Target, SPRY domain-containing protein 7 from Pancrustacea: MSTVSVFCCLRGCLDGFKFNSTVPHIPRENPIQLDTAFMGYEVVIVKGGQRVCGAGAALGNAPLVQSKSYFEVKVQQGGSWSIGLATRQTDLSLTKGGMDEFSWCLCSDHIIRHNKQELYKINISNGASGEIAGIQEGDVVGVSFDHIQLKFYVNGTEIDFGVTNVKGTVYPALYVDDGAILDIILDNFNYSPPSGFEKIMLEQSLL

Starting antibody Fv: VH: EVKLVESGGDLVKPGGSLKLSCAASGFTFKRYFMSWVRQTPDKRLEWVATILHVEDLTYYPDSVKGRFTISRDNAKNTLYLQIDSLKSEDTAIYFCARGRFGKGLDYWGQGTSVTVSS VL: DIVMTQSPATLSVTPGDRVSLSCRASQTVHKVAHWYQQKSHESPRLLIKFASESASGIPSRFSGSGSGSDFTLSINSVEPEDVGVYYCQNDRRGIFTFGGGTKLEIK

Predicted complex (target, then binder):
Amino acid sequence: MSTVSVFCCLRGCLDGFKFNSTVPHIPRENPIQLDTAFMGYEVVIVKGGQRVCGAGAALGNAPLVQSKSYFEVKVQQGGSWSIGLATRQTDLSLTKGGMDEFSWCLCSDHIIRHNKQELYKINISNGASGEIAGIQEGDVVGVSFDHIQLKFYVNGTEIDFGVTNVKGTVYPALYVDDGAILDIILDNFNYSPPSGFEKIMLEQSLL
Amino acid sequence: EVKLVESGGDLVKPGGSLKLSCAASGFTFKRYFMSWVRQTPDKRLEWVATILHVEDLTYYPDSVKGRFTISRDNAKNTLYLQIDSLKSEDTAIYFCARGRFGKGLDYWGQGTSVTVSS
Amino acid sequence: DIVMTQSPATLSVTPGDRVSLSCRASQTVHKVAHWYQQKSHESPRLLIKFASESASGIPSRFSGSGSGSDFTLSINSVEPEDVGVYYCQNDRRGIFTFGGGTKLEIK
Repeated sequence: MSTVSVFCCLRGCLDGFKFNSTVPHIPRENPIQLDTAFMGYEVVIVKGGQRVCGAGAALGNAPLVQSKSYFEVKVQQGGSWSIGLATRQTDLSLTKGGMDEFSWCLCSDHIIRHNKQELYKINISNGASGEIAGIQEGDVVGVSFDHIQLKFYVNGTEIDFGVTNVKGTVYPALYVDDGAILDIILDNFNYSPPSGFEKIMLEQSLL
Repeated sequence: EVKLVESGGDLVKPGGSLKLSCAASGFTFKRYFMSWVRQTPDKRLEWVATILHVEDLTYYPDSVKGRFTISRDNAKNTLYLQIDSLKSEDTAIYFCARGRFGKGLDYWGQGTSVTVSS
Repeated sequence: DIVMTQSPATLSVTPGDRVSLSCRASQTVHKVAHWYQQKSHESPRLLIKFASESASGIPSRFSGSGSGSDFTLSINSVEPEDVGVYYCQNDRRGIFTFGGGTKLEIK
């Protein structure tokens, strides 16, 4: 018999309980953060699931199932990194995202990738027309997904390209190598999300 | 050119303390985790401490935990090892080395000698 | 705790020989095993990382193989300068275990 809690310590524990309840309120939802159950062997997650370094990938603990989702990632320290979405089938030992059929990522070399294909190279300028001047330490990468397009933002400025045909149940995905440190930002954003987009919510919170 | 230069090794009595230093240059120090590895007189290599580049997290084997303290100063590109309650078994050459996860210790200093003797 | 066991303890060879040095982990370490060379009066030098990847500047006669718990360092054609001690090592997020070493000698 599985251990059973007030909220149910395992899936489905709430169903069918007939005990006289002395239990407290349904617990608050768990925080959305990086998932230590879905990280590479040489990946370190710290700051309460908000910061990642090492060599490999980490996924968020909640899928993007709502109609319009947004999150941010701060490039806390430079190196090699990729930021985007992946299914749980992605190879978490990969240090660059978009190198398998399970991931779609903006990489630190300013190329958006999927399945080893270069989908788009960000047009980097010296800032003459308000274009992206390259992604630097301290910059914030925004990610939006509406099941039609995956889009990226640098310090609130939209990159003029949307990734289509994102398939499967996807999670936030952060890939690191060469000393990179990334902070995932899942609420209290640095920039306003695009109109109609909201923070990622746990499935049990989408009532 | 990458350089790691250890210093602070000495002859000390059991129960004493030492502070070793490792000066780093020629690379972006804050991007590497740093480790101390010692070589005992029988030529065995023994890891004794690691400090990560993230949150300055530290790791030690049980043989030195509580006696050894690794620290780093990224502004000075310097790694430290405080060695307390020295024992005769701590006699060794102490190397500092840099590393990246899954990529080994790709550069080692020349070492500094610690002898613990009555 | 992971134990890395190396064999043989000493290997005496003639220049030009092909040799293999063995390293066994007490539990799976996937591909996170590295090889180091230490010549007399020198610091250790990284030869092979992540089981099979050559480190920068390493002669092509050195190669590594293996995964899980069994790892091999191969020297295709031993040269006199290869005399020294070879260590294997497991790395788990900056926590290390070294093997006892294999001493390579020239007859």

The site spans target strands and loops, with exposed nonpolar side chains (Y41, V44, I181) among charged ones (E42, R51, E137, D177, D178). Numbering runs sequentially along each chain. All structures and binding outcomes here are computed, not measured.

## Mutant 1

Q: Heavy-chain R31 hydrogen-bonds to target G78, L57 grazes V44 and V46, F101 rests on E42, V44 and G54, and K103 pairs with D177 and D178. Do R31L, L57Y, F101W and K103R weaken or strengthen predicted binding?

A: They weaken it greatly, so the starting design remains the incumbent, the best so far. No reliable pose emerges to show why.

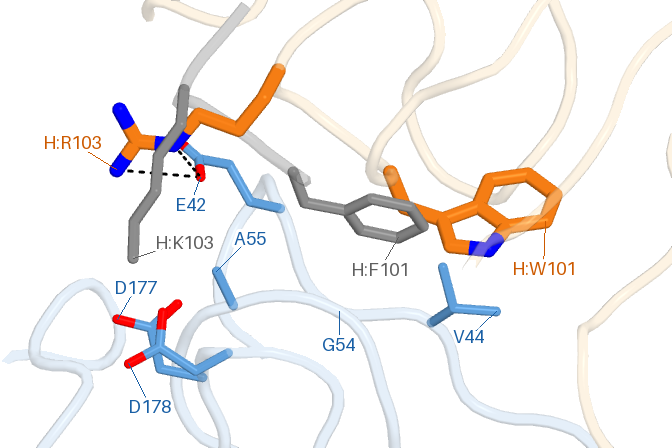
Heavy-chain F101W and K103R near target V44, D177 and D178, with old side chains gray, new ones orange and target residues blue. Here and below, any dashes link polar atoms that lie close in one sampled model; a bond that most other predictions lack is treated as absent in the text.

## Mutant 2

Q: Heavy-chain K30 contacts target Q77 and E137, while E55 touches V46 and K47 and pairs with R51. Is modelled binding better after K30R and E55D, or not?

A: Better, yes, and both carry forward. R30 keeps the E137 salt bridge and adds a hydrogen bond to Q77, while the shorter D55 holds only R51. Arginine's extra hydrogen-bond donors may help.

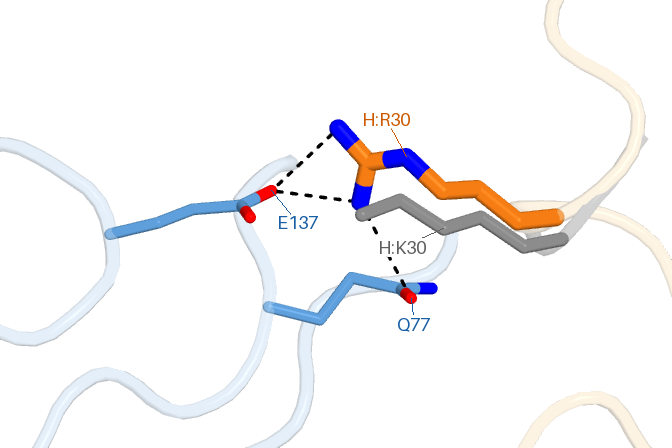
Heavy-chain K30R beside target Q77 and E137.

## Mutant 3

Q: Heavy-chain D55 pairs with target R51, and F101 covers V44 and G54. Tighter or looser predicted binding after D55S and F101L?

A: Looser. S55 loses the salt bridge, and L101 touches E42 and G54 but leaves V44. Either lost charge pairing or lost aromatic packing could be responsible.

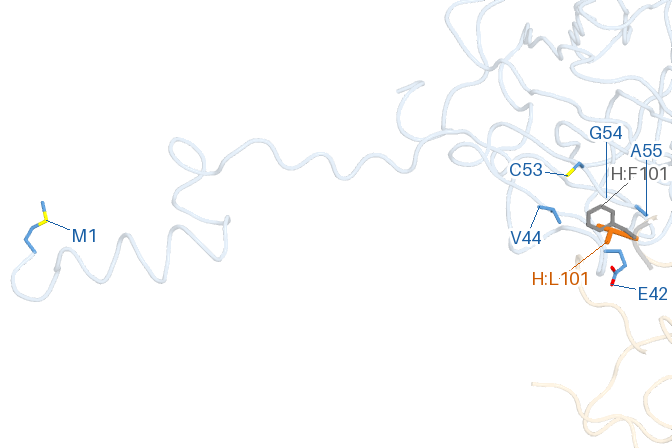
Heavy-chain F101L near target E42, V44 and G54.

## Mutant 4

Q: Heavy-chain R30 engages target Q77 and E137, whereas L52 has no consistent contact. Do R30Y and L52N weaken or strengthen computed binding?

A: They weaken it sharply, leaving the pose uncertain. Tyrosine cannot form a salt bridge with E137, which may be part of the cost.

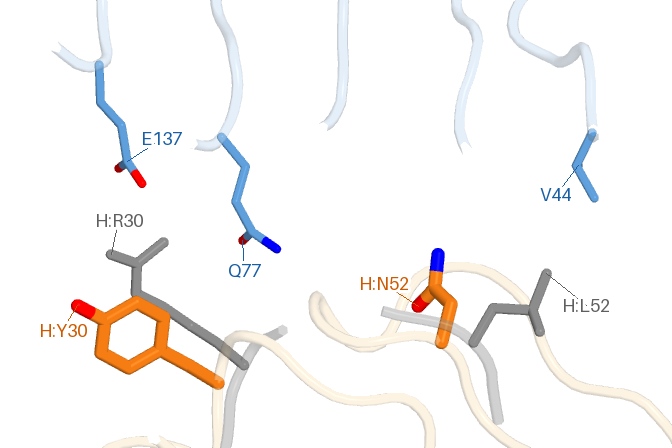
Heavy-chain R30Y and L52N overlaid on the incumbent's pose, with target V44, Q77 and E137.

## Mutant 5

Q: Heavy-chain G102 makes a backbone hydrogen bond to target E42, and light-chain I95 has no regular contact. Is predicted binding better after heavy-chain G102L and light-chain I95P?

A: No, it's far worse, with no dependable pose. Removing glycine and introducing proline both restrict the backbone, possibly distorting the two CDR3 loops.

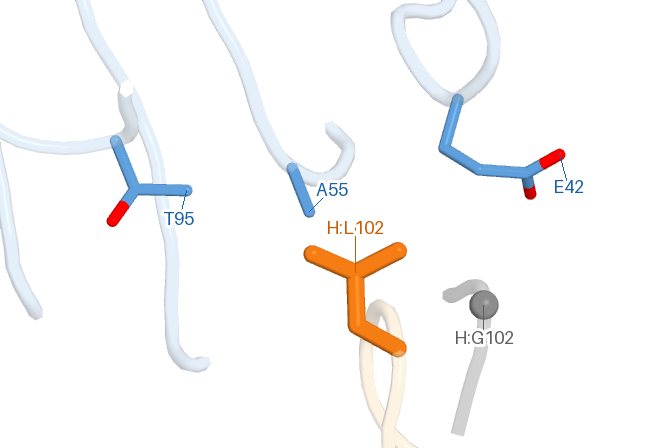
Heavy-chain G102L overlaid on the incumbent's pose, near target E42 and A55.

## Mutant 6

Q: Heavy-chain H53 lies against target C53, G179 and I181. Light-chain R93 hydrogen-bonds along target G40 to V43 and touches V44. Tighter or looser modelled binding after heavy-chain H53Y and light-chain R93H?

A: Tighter, making this the incumbent. Y53 keeps the packing and adds a hydrogen bond to the target G54 backbone, while H93 retains bonds only to Y41 and V43. Tyrosine's longer reach plausibly helps, though its effect isn't isolated.

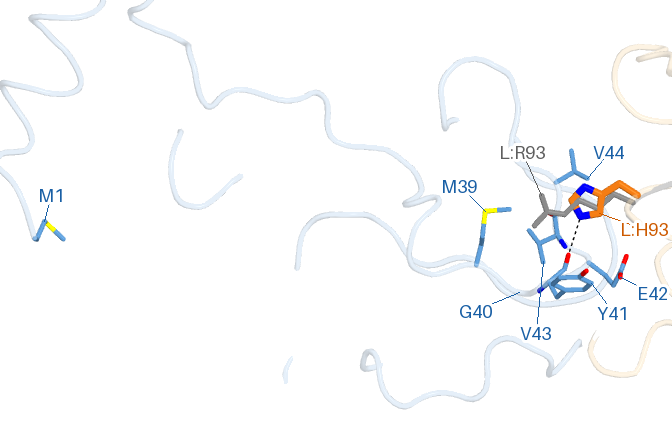
Light-chain R93H along target G40 to V44.

## Mutant 7

Q: Heavy-chain R100 pairs with target D178, and G102 brushes E42. Do R100T and G102F weaken or strengthen predicted binding?

A: They weaken it severely, and no clear pose results. Threonine gives up the positive charge, and phenylalanine may crowd CDR-H3.

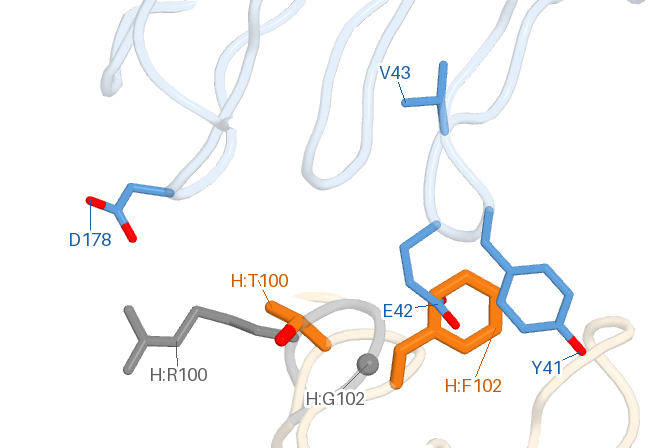
Heavy-chain R100T and G102F overlaid on the incumbent's pose, near target E42 and D178.

## Mutant 8

Q: Heavy-chain Y53 contacts target C53, G54, G179 and I181, and G102 skims E42. Light-chain H30 touches target Y41, while S54 sits clear. Is computed binding better after heavy-chain Y53V and G102S with light-chain H30G and S54L?

A: No, much worse. The pose is unresolved, but removing two rings that touch the target may contribute.

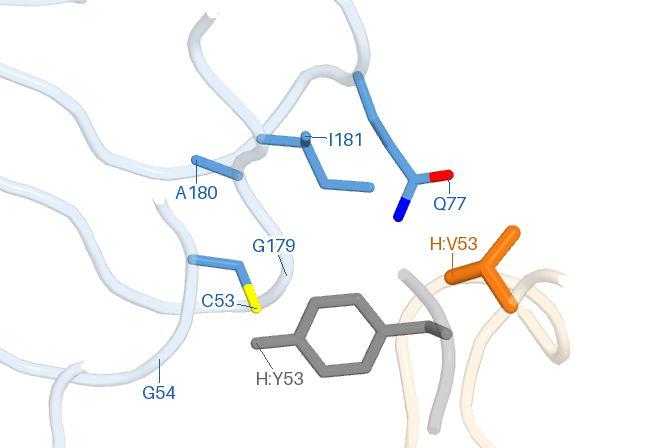
Heavy-chain Y53V overlaid on the incumbent's pose, near target C53, G179 and I181.

## Mutant 9

Q: Heavy-chain L52 lacks a lasting contact, Y53 sits by target C53 and I181, and D55 pairs with R51. Light-chain H93 contacts target Y41 to V44. Tighter or looser predicted binding after heavy-chain L52F, Y53P and D55E with light-chain H93R?

A: Much looser. The pose shifts, and although F52 reaches target V44 and R93 gains contacts, P53 and E55 both disengage. Proline may reshape CDR-H2.

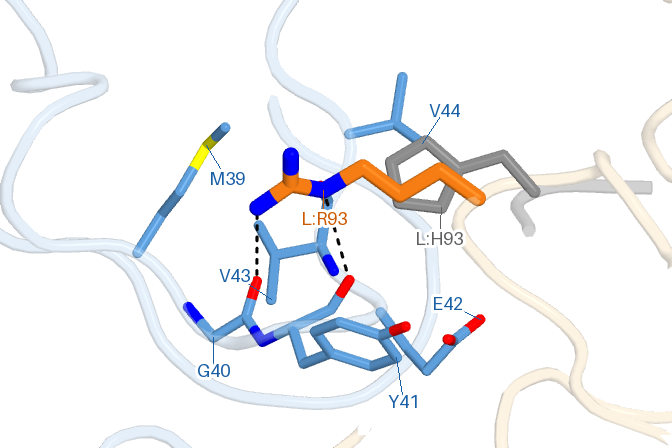
Light-chain H93R along target M39 to V44.

## Mutant 10

Q: Heavy-chain R30 holds target Q77 and E137, V54 nestles against R51, C53 and I181, and D55 and R100 pair with R51 and D178. Do R30T, V54Y, D55Q and R100N weaken or strengthen modelled binding?

A: They weaken it. The salt bridges from positions 30, 55 and 100 vanish. Y54 hydrogen-bonds to target Q77 and heavy-chain K103 picks up D178, apparently too little to compensate.

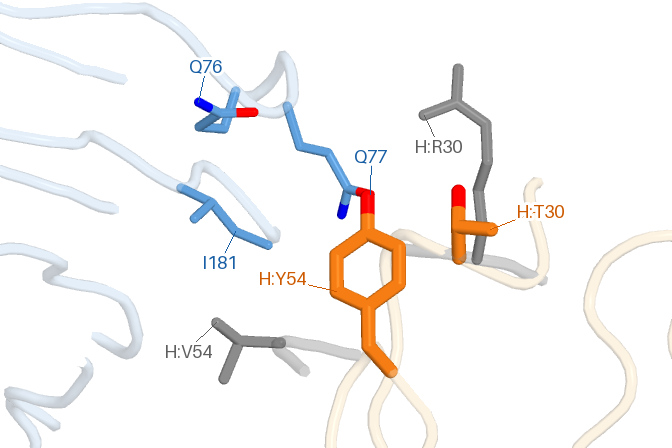
Heavy-chain V54Y and R30T near target Q77 and I181, with the incumbent overlaid on the new pose.

## Mutant 11

Q: Heavy-chain R31 contacts target G78 and G179, and light-chain R92 both touches Y41 and hydrogen-bonds to its backbone. Is predicted binding better after heavy-chain R31N and light-chain R92V, or not?

A: Not. It's far worse. N31 keeps only the G78 hydrogen bond, and V92 only the Y41 packing. Long, positive side chains probably suit these acid-flanked loops better.

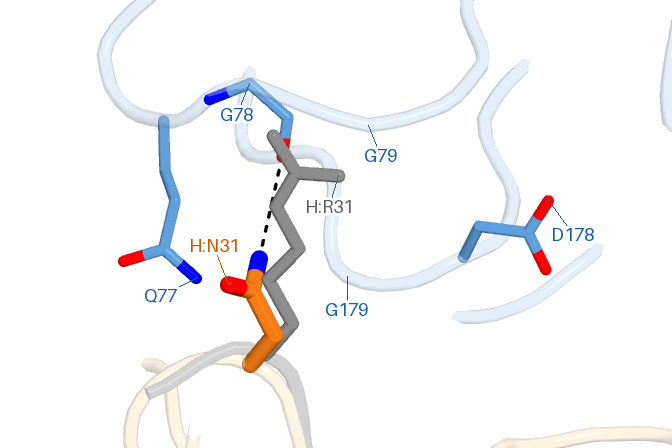
Heavy-chain R31N beside target G78 and G179.

## Mutant 12

Q: Heavy-chain R30 pairs with target E137, Y53 lies on C53 and I181, and F101 covers V44. Light-chain H93 contacts target Y41 to V44. Tighter or looser computed binding after heavy-chain R30Y, Y53D and F101R with light-chain H93S?

A: Far looser, without a trustworthy pose. Putting charges where aromatic rings met nonpolar surface is a likely cost.

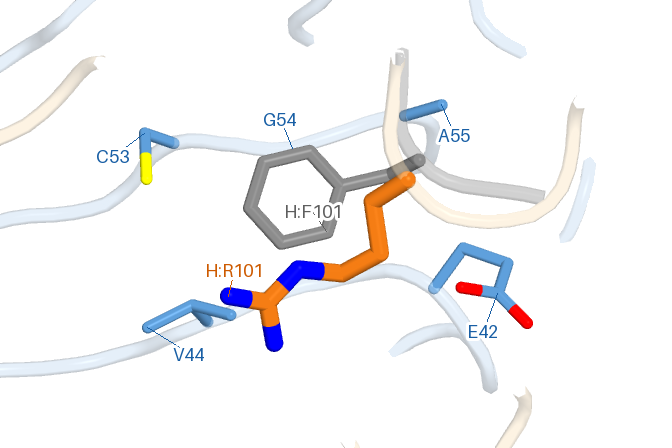
Heavy-chain F101R overlaid on the incumbent's pose, near target V44 and G54.

## Mutant 13

Q: Heavy-chain L57 grazes target V46. Light-chain H30 touches target Y41, V32 touches Y41 and E42, and H93 contacts Y41 to V44. Do heavy-chain L57V and light-chain H30R, V32L and H93R weaken or strengthen predicted binding?

A: They strengthen it, and all four enter the incumbent. The mutated positions keep their partners, and R93 regains a backbone hydrogen bond to target E42. Light-chain R92 now pairs with E42, while heavy-chain L52 reaches V44 and K103 reaches D178. The gain may reflect a snugger overall fit.

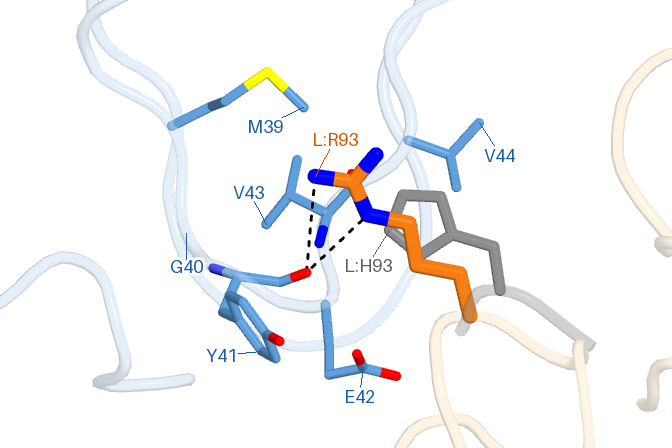
Light-chain H93R beside target Y41, E42, V43 and V44.

## Mutant 14

Q: Heavy-chain V54 fits against target R51, C53 and I181, and Y59 brushes V44. Is modelled binding better after V54W and Y59W?

A: No, much worse. W54 touches only I181, and W59 makes no sustained contact. Like tyrosine earlier, tryptophan at 54 loses target R51 and C53, suggesting limited room.

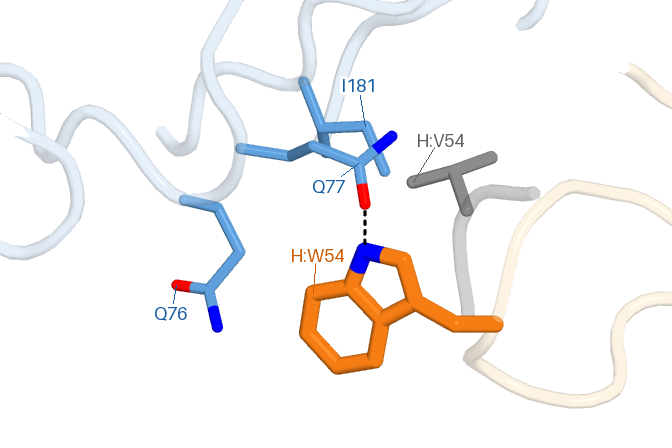
Heavy-chain V54W near target Q77 and I181, with the incumbent overlaid on the new pose.

## Mutant 15

Q: Heavy-chain L52 rests on target V44, and D55 pairs with R51. Tighter or looser predicted binding after L52Q and D55E?

A: Much looser. E55 keeps the salt bridge and adds contact with V46, but Q52 leaves V44. Lost hydrophobic contact is a plausible cause, though the longer acid could also contribute.

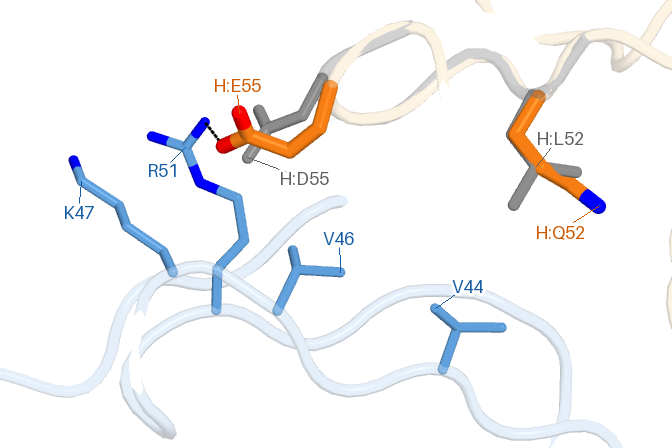
Heavy-chain L52Q and D55E near target V44, V46 and R51.

## Mutant 16

Q: Heavy-chain L52 meets target V44, and Y53 contacts C53, G54, G179 and I181. Do L52N and Y53N weaken or strengthen computed binding?

A: They weaken it greatly. N52 only grazes C53, N53 just hydrogen-bonds to the G179 backbone, and heavy-chain D55 loses R51. Small polar side chains seem unable to cover this patch.

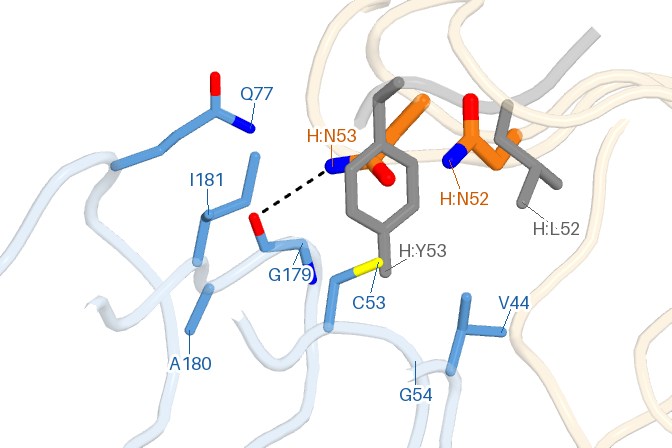
Heavy-chain L52N and Y53N near target V44, C53, G179 and I181.

## The overall best

Mutant 13 is predicted to bind far better than the start, with a confidently modelled interface. It carries heavy-chain K30R, H53Y, E55D and L57V, plus light-chain H30R and V32L.

Its sequence: VH: EVKLVESGGDLVKPGGSLKLSCAASGFTFRRYFMSWVRQTPDKRLEWVATILYVDDVTYYPDSVKGRFTISRDNAKNTLYLQIDSLKSEDTAIYFCARGRFGKGLDYWGQGTSVTVSS VL: DIVMTQSPATLSVTPGDRVSLSCRASQTVRKLAHWYQQKSHESPRLLIKFASESASGIPSRFSGSGSGSDFTLSINSVEPEDVGVYYCQNDRRGIFTFGGGTKLEIK

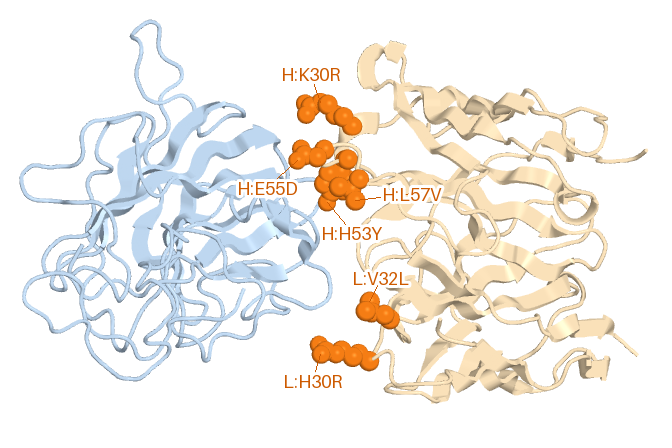
The final complex, with target pale blue, binder pale orange and side chains that differ from the start as orange spheres.

Q: What does this target want from a binder?

A: Every mutant combines mutations, so individual preferences are inferences. The predictions favor positive side chains facing the target's acids: heavy-chain R30 and R31 at E137, R100 and K103 at D177 and D178, and light-chain R92 at E42. Target R51 suits an acid, heavy-chain D55.

Between these charges, they favor hydrophobic cover: heavy-chain L52 and F101 on target V44, and aromatic Y53 with compact V54 on C53 and I181. Light-chain R30 and L32 lie against target Y41, while R92 and R93 hydrogen-bond to the Y41 to V43 backbone.

They disfavor removing the salt bridges and, in the heavy chain, polar residues at 52, losing the ring at 53, bulk at 54, and replacing F101 or G102.